# Mutating a nanobody against a fungal thioesterase domain protein

The starting design is a 116-residue nanobody that sets its three CDRs and part of its framework against a helix and several loops of the target, a thioesterase domain-containing protein from Dothideomycetes. All structures and outcomes here are computed, and none has been checked by experiment.

Target sequence: MVRWLDLKSEPNSRAGLFLIDMKDTNYPFFDGNLRGHLKLISVDIDSNDPTLAKSVFELTCDKSLCNATGNLHGGAVALAFDMCTSVTVAPVAKDDFWDTGHVSRTLNCTYIRPAPEGTVLLVESDIVHLGKSMGMIRGVMRRKDNGLVCYTCEHGKARVIRPKPSL

Starting nanobody: QVQLVESGGGLVRTGGSLRLSCAASGSLSPGNIFKWYRQAPGLQREWIATIFWFGFVKYASSVEGRFTGSRENEETVYLYLNNLEPEDTAVYYCEVFVARTLEFYWGQGTQVTVSS

This is the structural model for those sequences.
Amino acid sequence: MVRWLDLKSEPNSRAGLFLIDMKDTNYPFFDGNLRGHLKLISVDIDSNDPTLAKSVFELTCDKSLCNATGNLHGGAVALAFDMCTSVTVAPVAKDDFWDTGHVSRTLNCTYIRPAPEGTVLLVESDIVHLGKSMGMIRGVMRRKDNGLVCYTCEHGKARVIRPKPSL
Amino acid sequence: QVQLVESGGGLVRTGGSLRLSCAASGSLSPGNIFKWYRQAPGLQREWIATIFWFGFVKYASSVEGRFTGSRENEETVYLYLNNLEPEDTAVYYCEVFVARTLEFYWGQGTQVTVSS
């Protein structure tokens, strides 16, 4: 059970992760369509290691995310993993620790089962390790209705190191 | 080149509230991360909050529950200061990390003074 997922009691916009309205007419970038199909379900920070967290998102596979054969596009899978695993770092970030930008070094996806149009997937994202400069976050997409795994990923990230401030 | 301007500081009584604003010059691409810091005289600069590009806000434990960060758009963020105490007296600074250029910019600060 993830207690802070009762975001109704939080005055800030934590529940607004990935709830940024895709209807923002000024967001013309590649990931705009996908942003409207992701919903944050839960975040759980590890009780023993505060640098580890697990997030769960819901992804609805509608027609606009599908390839010509009627299944979730492999590129949409990769983009969803990139987005979900990247944002899973934010709950554990703190001053001078992964609280600035970070960039992908690797994103390795394995496509196990297709997800037809209309499938609702759970995107499970968990931090494997966050070091000084490099991190690894794992992703699994499984069907919400039966739990079968469709896709997995390993996302290697590099932290952008803040230059020393000039006074 | 990005310039940040903080505003909204002032003198307020204990228990009062203020809203600070941080606005960047021009239009910014998405993906930017804003941070709030404060510095009281003679003390080290203290991190207060980080506002991520997707709306998530992480707070320092010293202000969690009293302060709220929010993002209006890619160029403007706020910090709502509630239940202020004299110990919150400081110059409040905003920093932005610009994802497109991988550069950091600071504002000049806005003074918050909390009287007893």
């Amino acid at each position: 059970m993830v207690r802070w997922l009762d975001l109704k009691s939080e005055p800030n916009s934590r529940a607004g992760l990935f709830l940024i309205d895709m209807k923002d007419t000024n967001y013309p970038f590649f990931d705009g369509n996908l942003r409207g199909h992701l919903k944050l379900i839960s975040v759980d920070i590890d009780s023993n290691d505060p640098t580890l967290a697990k997030s769960v998102f819901e992804l609805t596979c509608d027609k606009s995310l599908c390839n010509a054969t009627g299944n979730l596009h492999g590129g949409a899978v990769a983009l969803a993993f990139d987005m979900c695993t990247s944002v899973t770092v934010a709950p554990v970030a703190k001053d001078d620790f992964w609280d600035t930008g970070h960039v992908s070094r690797t994103l390795n996806c394995t496509y196990i089962r297709p997800a037809p149009e209309g499938t609702v997937l759970l995107v499970e994202s968990d931090i494997v390790h966050l070091g000084k400069s490099m991190g690894m976050i794992r992703g699994v997409m499984r069907r919400k209705d039966n739990g079968l795994v469709c896709y997995t990923c390993e996302h290697g990230k590099a932290r952008v190191i803040r230059p020393k401030p000039s006074l | 080149q990005v310039q940040l301007v903080e505003s909204g500081g002032g003198l307020v009584r204990t228990g009062g509230s203020l809203r600070l604003s941080c606005a960047a010059s021009g239009s910014l691409s998405p993906g930017n991360i804003f941070k709030w810091y404060r510095q009281a005289p003679g003390l080290q600069r203290e991190w207060i909050a980080t506002i991520f590009w997707f709306g998530f806000v992480k707070y320092a434990s010293s202000v969690e529950g009293r302060f709220t960060g929010s993002r209006e758009n890619e160029e403007t963020v706020y910090l709502y200061l509630n239940n202020l105490e004299p110990e919150d007296t400081a110059v409040y600074y905003c920093e932005v990390f610009v994802a497109r250029t991988l550069e950091f910019y600071w504002g000049q600060g806005t003074q918050v003074t909390v009287s007893s």

Numbering runs sequentially along each chain, without an antibody scheme. The nanobody's Phe52, Phe54 and Phe56 gather around Ala90 on the target helix. Its Lys35 forms salt bridges with target Asp95 and Asp99, while its Glu95 pairs with target Arg162. Each mutant is compared with the parent sequence, the best design so far.

## W53L + F104Y

Predicted affinity decreases with W53L + F104Y. In the parent, Trp53 only grazes target Val87, while Phe104 rests against target Thr100, Arg162 and Pro163. The mutant has no reliable placement, so either the smaller side chain at 53 or the added hydroxyl at 104 could be responsible.

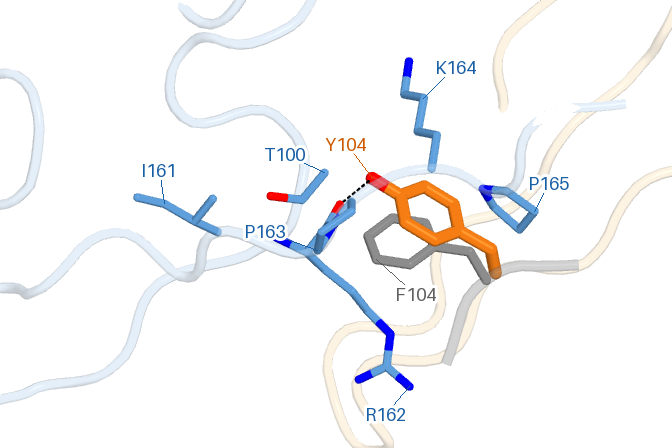
F104Y near target Thr100, Arg162 and Pro163, with the old side chain gray, the new one orange and target residues blue. Only one of the repeated predictions is pictured each time, with dashes for its possible hydrogen bonds; some don't hold up in repeat predictions, and the text doesn't count them.

## F54L

F54L lowers predicted affinity. Phe54 lies against target Leu17, Val87 and Ala90, and with leucine the binding mode becomes uncertain. Leucine is also hydrophobic, so this patch probably needs the reach or flat face of the ring.

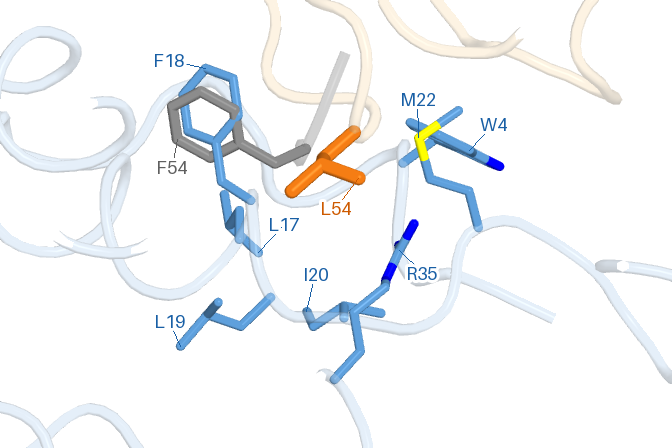
F54L with target Trp4, Leu17, Phe18 and Ile20.

## V57N

With V57N, predicted affinity falls. Val57 has no consistent target contact, and the mutant cannot be positioned with confidence, so contacts offer no explanation. Valine may help shape CDR2.

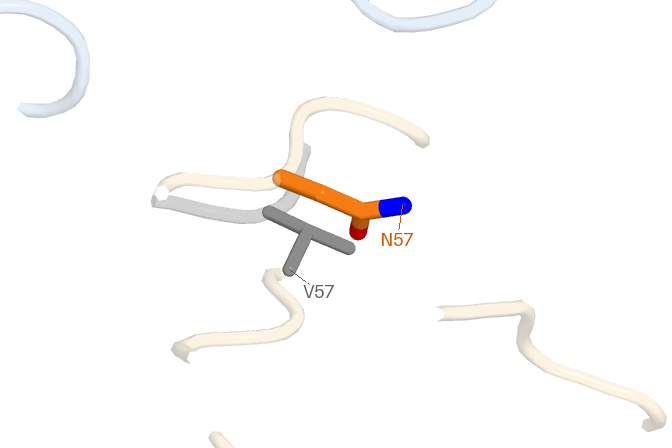
V57N, with no target residue close enough to draw.

## F52M + F97L

The pair F52M + F97L decreases predicted affinity. Phe52 meets target Ala90 and Asp99, and Phe97 in CDR3 meets target Gly101 and Val160. Both rings give way to aliphatic chains and no dependable complex emerges, leaving each mutation's share unclear.

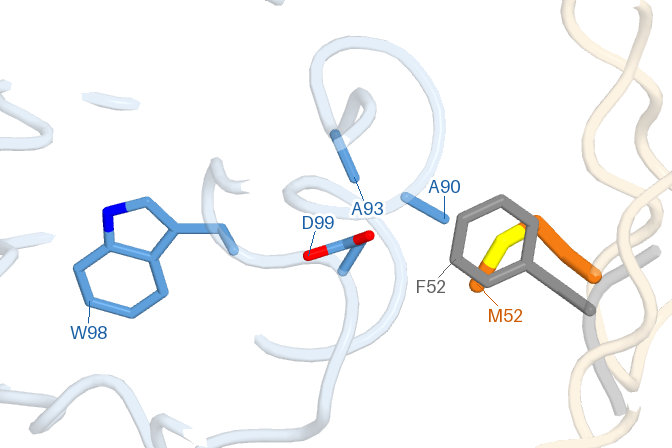
F52M beside target Ala90, Ala93, Trp98 and Asp99.

## F52Y + F97L

Predicted affinity also drops for F52Y + F97L, whose orientation is unresolved. Tyrosine keeps the ring at 52 but adds a hydroxyl that might fit poorly near target Ala90 and Asp99. The accompanying Leu97 prevents a separate verdict.

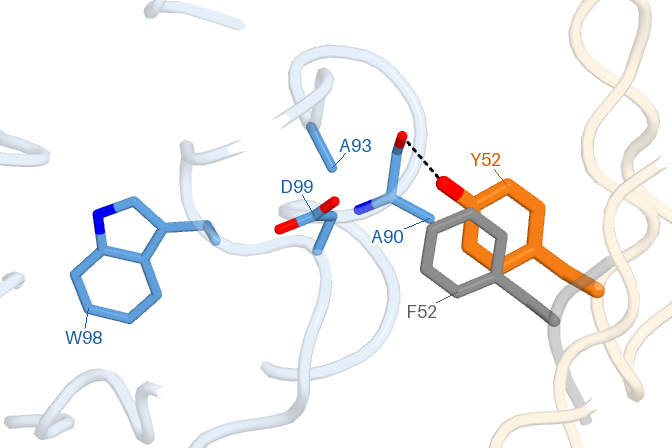
F52Y among target Ala90, Ala93, Trp98 and Asp99.

## I33L + K35R

I33L + K35R weakens predicted binding. Ile33 touches target Thr100, and Lys35 bridges target Asp95 and Asp99 close to the positive Arg162. The mutant lacks a trustworthy arrangement. Arginine may be too bulky for this charged cluster, or leucine the wrong shape for Thr100.

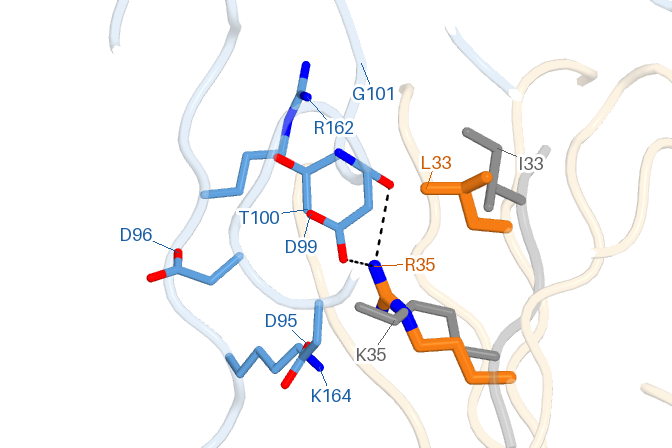
K35R and I33L near target Asp95, Asp99, Thr100 and Arg162.

## F54Y + V57I

For F54Y + V57I, predicted affinity goes down, and the placement is doubtful. Tyrosine would bring a polar group to the greasy patch of target Leu17, Val87 and Ala90. That is a plausible cost, although enlarging the noncontacting Val57 could matter too.

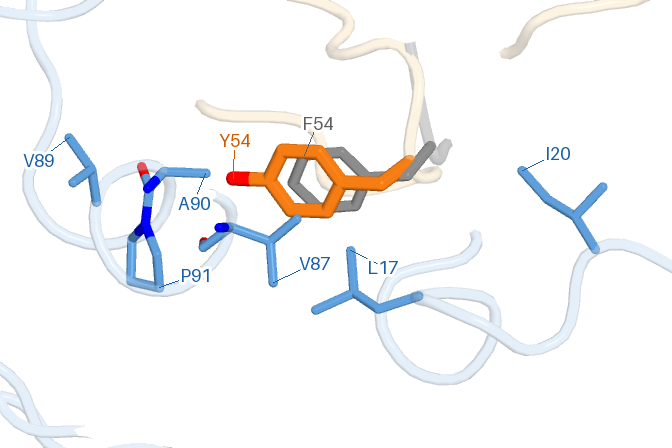
F54Y, laid onto the parent's pose, with target Leu17, Val87, Ala90 and Pro91.

## F54I

F54I reduces predicted affinity and yields no convincing binding mode. Like leucine, isoleucine is nonpolar but smaller than phenylalanine, which reinforces the inference that target Leu17, Val87 and Ala90 suit a broad ring.

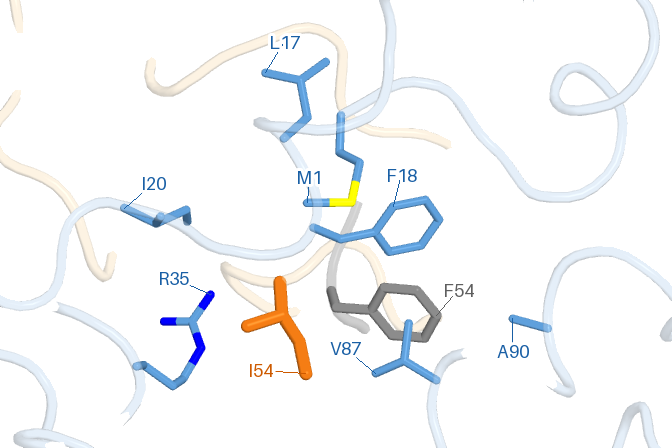
F54I near target Leu17, Ile20, Val87 and Ala90.

## F52M

On its own, F52M decreases predicted affinity, again without a well-defined complex. This change is therefore harmful even with Phe97 intact. A flexible methionine probably cannot replace the rigid surface that Phe52 presents to target Ala90 and Asp99.

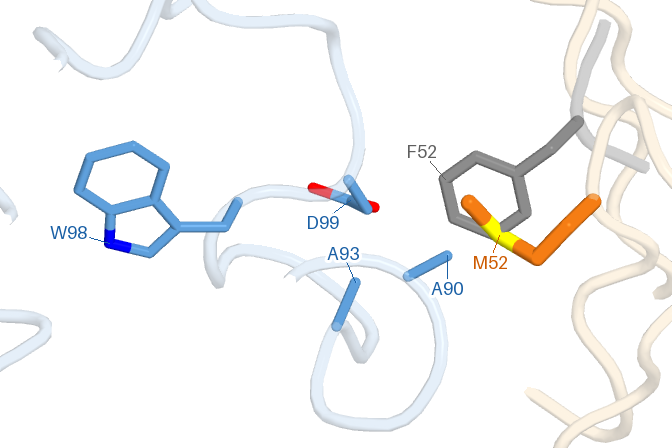
F52M with target Ala90, Ala93, Trp98 and Asp99.

## P30F + V57Q

Predicted affinity declines with P30F + V57Q. Pro30 in CDR1 leans on target Tyr27 and Phe29, but the mutant's position is too uncertain to show whether phenylalanine joins those rings. Crowding there is possible, as is an indirect cost of replacing Val57.

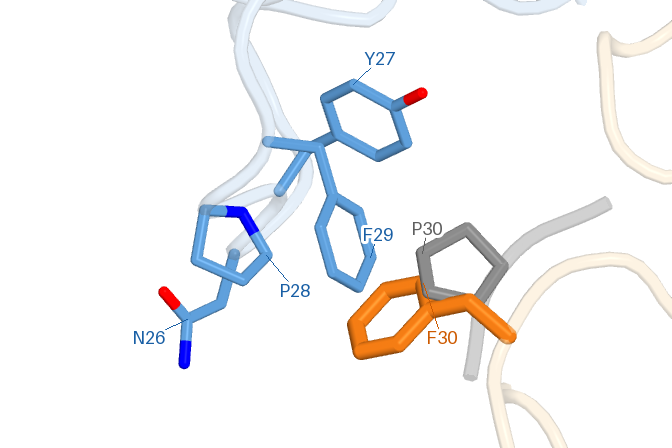
P30F beside target Tyr27, Pro28 and Phe29.

## P30G + L102R

P30G + L102R increases predicted affinity and becomes the parent sequence. Gly30 gives up proline's contact with target Tyr27 and only brushes Phe29. In CDR3, Leu102's faint contact with target Val160 becomes an equally faint one between Arg102 and target Val103. These contacts do not explain the gain. The nanobody shifts, perhaps helped by a more flexible CDR1, but neither mutation can be credited alone.

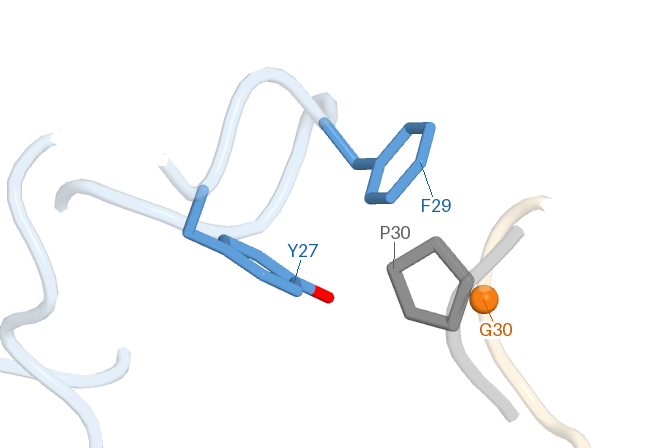
P30G next to target Tyr27 and Phe29.

## F52Y + F104P

Predicted affinity falls sharply with F52Y + F104P, and no credible complex remains. In the current parent, Phe52 contacts target Ala90, Ala93 and Asp99, while Phe104 covers target Thr100, Arg162 and Pro163. Proline removes that second ring and constrains the CDR3 backbone, plausibly adding to any cost of Tyr52.

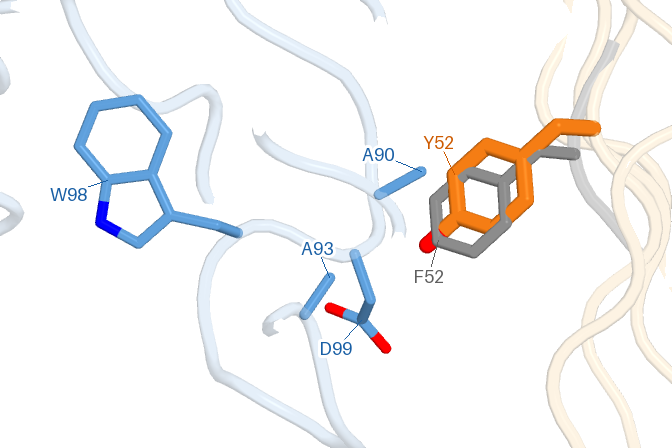
F52Y alongside target Ala90, Ala93, Trp98 and Asp99.

## Y59F

Y59F brings a large increase in predicted affinity and is carried forward. Neither tyrosine nor phenylalanine makes lasting target contact here. However, the nanobody repositions: its Thr50 now touches and hydrogen-bonds to target Asp99, and its Trp53 settles against target His102. Removing the hydroxyl seems to act indirectly, possibly by changing how CDR2 sits.

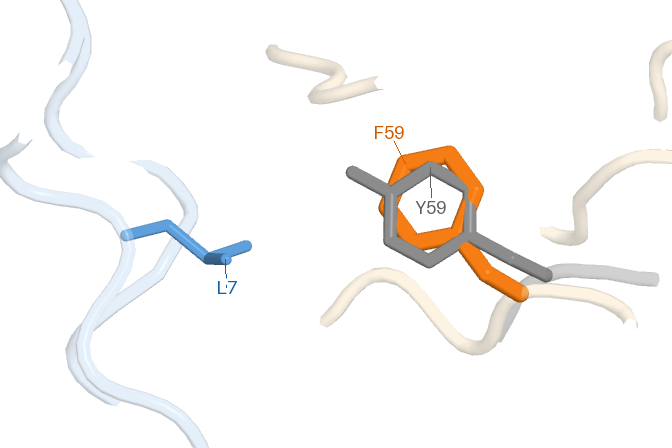
Y59F with target Leu7.

## I33T + W53Y

With I33T + W53Y, predicted affinity decreases. Thr33 keeps isoleucine's contact with target Thr100 and adds a hydrogen bond to its backbone. Tyr53 trades tryptophan's contact with target His102 for a backbone hydrogen bond with target Arg35.

The nanobody moves, bringing its Ile51 and Gly55 to target Ile20 and its Phe56 from target Pro91 to Val87. Thr50 loses its hold on target Asp99. The new hydrogen bonds apparently fail to repay what is lost.

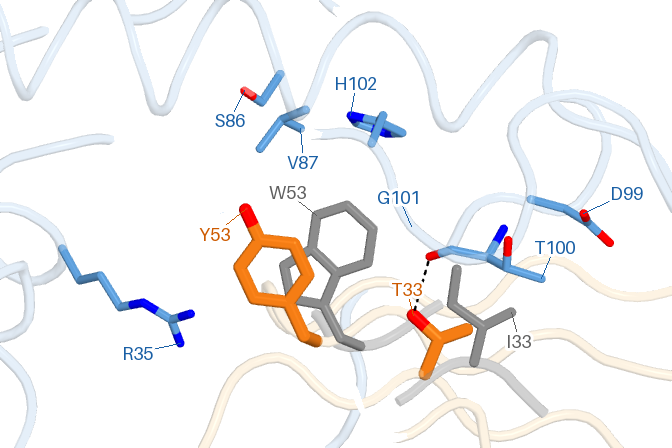
I33T and W53Y near target Arg35, Val87, Thr100 and His102.

## K58I + R102E

K58I + R102E lowers predicted affinity. Lys58 hydrogen-bonds to the backbone of target Pro91 and Ala93, whereas isoleucine has no side-chain donor and simply rests on Ala93. Glu102 sits against target Val160, which arginine only skimmed along with Val103.

As the nanobody shifts, Thr50 leaves target Asp99 and Phe97 leaves target Thr100. The missing hydrogen bonds are a likely cause, though the charge reversal may contribute.

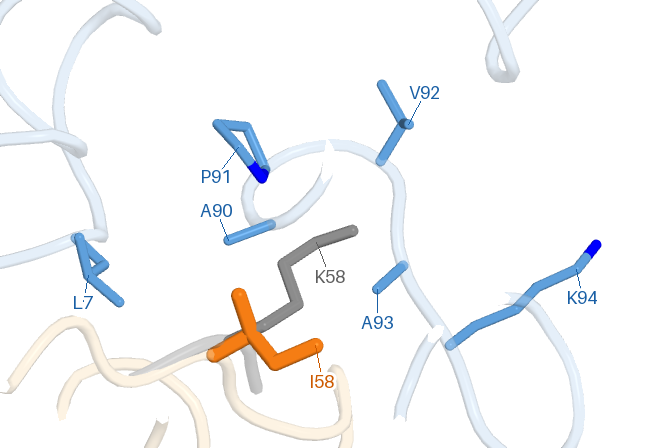
K58I near target Pro91, Val92, Ala93 and Lys94.

## F52Y + W53Y

A steep decrease in predicted affinity follows F52Y + W53Y, with no reliable binding mode. The pair alters both Phe52's contact with target Ala90 and Asp99 and Trp53's with target His102. Every mutant containing Tyr52 has fared worse, although always with a second mutation present.

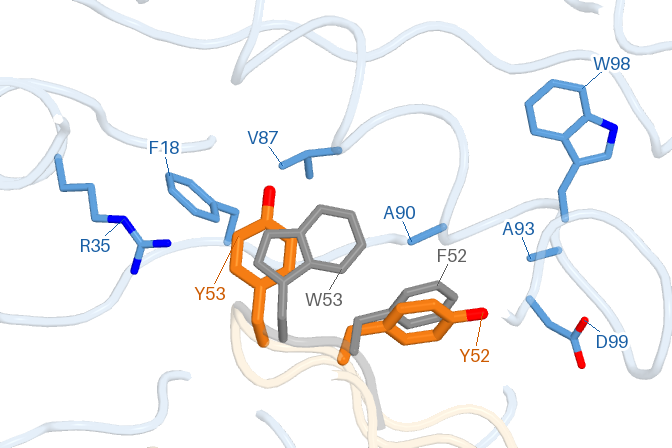
F52Y and W53Y with target Arg35, Val87, Ala90 and Asp99.

## F59L + F97V

Predicted affinity rises with F59L + F97V, and both mutations are kept. Position 59 still has no regular target contact. Val97 retains phenylalanine's contact with target Thr100 but loses Gly101 and Val160. The nanobody shifts, Arg102 lies more firmly against target Val160, and Trp106 parts from target Leu167. A smaller residue at 97 may let CDR3 settle differently, but Leu59 could equally drive the gain.

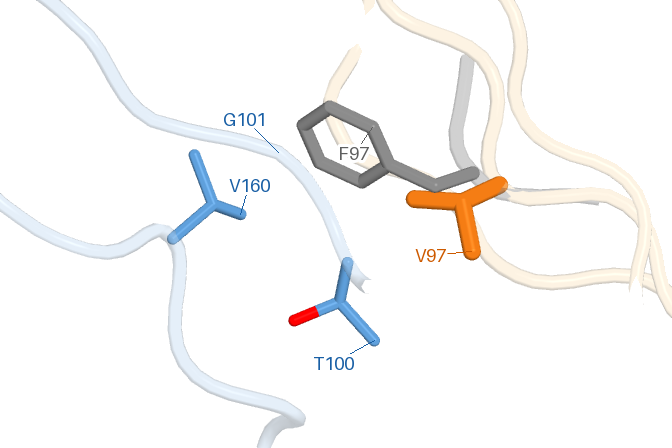
F97V beside target Thr100, Gly101 and Val160.

## The resulting nanobody

The best design carries P30G + Y59L + F97V + L102R. Its predicted affinity is much higher than the starting design's, and its interface is modelled with confidence.

Final sequence: QVQLVESGGGLVRTGGSLRLSCAASGSLSGGNIFKWYRQAPGLQREWIATIFWFGFVKLASSVEGRFTGSRENEETVYLYLNNLEPEDTAVYYCEVVVARTREFYWGQGTQVTVSS

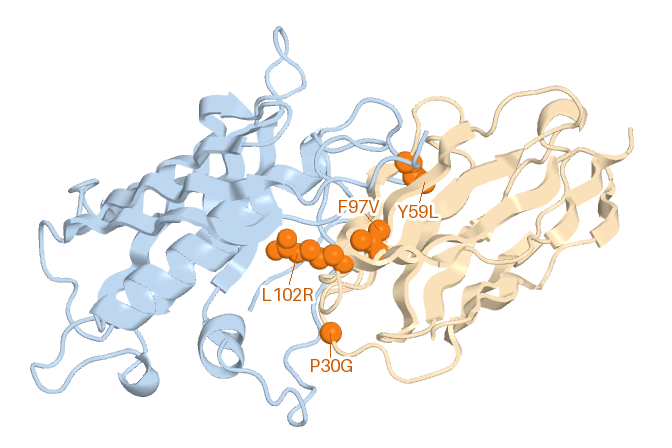
The final complex, with the target pale blue, the nanobody pale orange and side chains that differ from the start as orange spheres.

## What this target wants from a binder

The predictions favor an aromatic CDR2 over the target helix. Nanobody Phe52 covers target Ala90, Ala93 and Asp99, Phe54 covers Trp4, Leu17, Val87 and Ala90, and Phe56 covers Ala90 and Pro91. Trp53 adds a ring against target His102. Aliphatic replacements at 52 and 54 are disfavored, as, less conclusively, is tyrosine.

Beside these rings, the models favor keeping a polar network. Nanobody Lys35 pairs with target Asp95 and Asp99, Thr50 with Asp99, Tyr37 with Asp95 and Arg162, and Glu95 with Arg162, while Lys58 donates hydrogen bonds to the target backbone at Pro91 and Ala93. Around target Thr100, they favor hydrophobic side chains at nanobody positions 33, 97 and 104, with valine sufficient at 97.

Away from the main contacts, the predictions favor phenylalanine or leucine over tyrosine at 59, valine over asparagine at 57, and Gly30 together with Arg102. They caution against trading the established contacts for new ones, since even a mutant that gains hydrogen bonds can lose predicted affinity.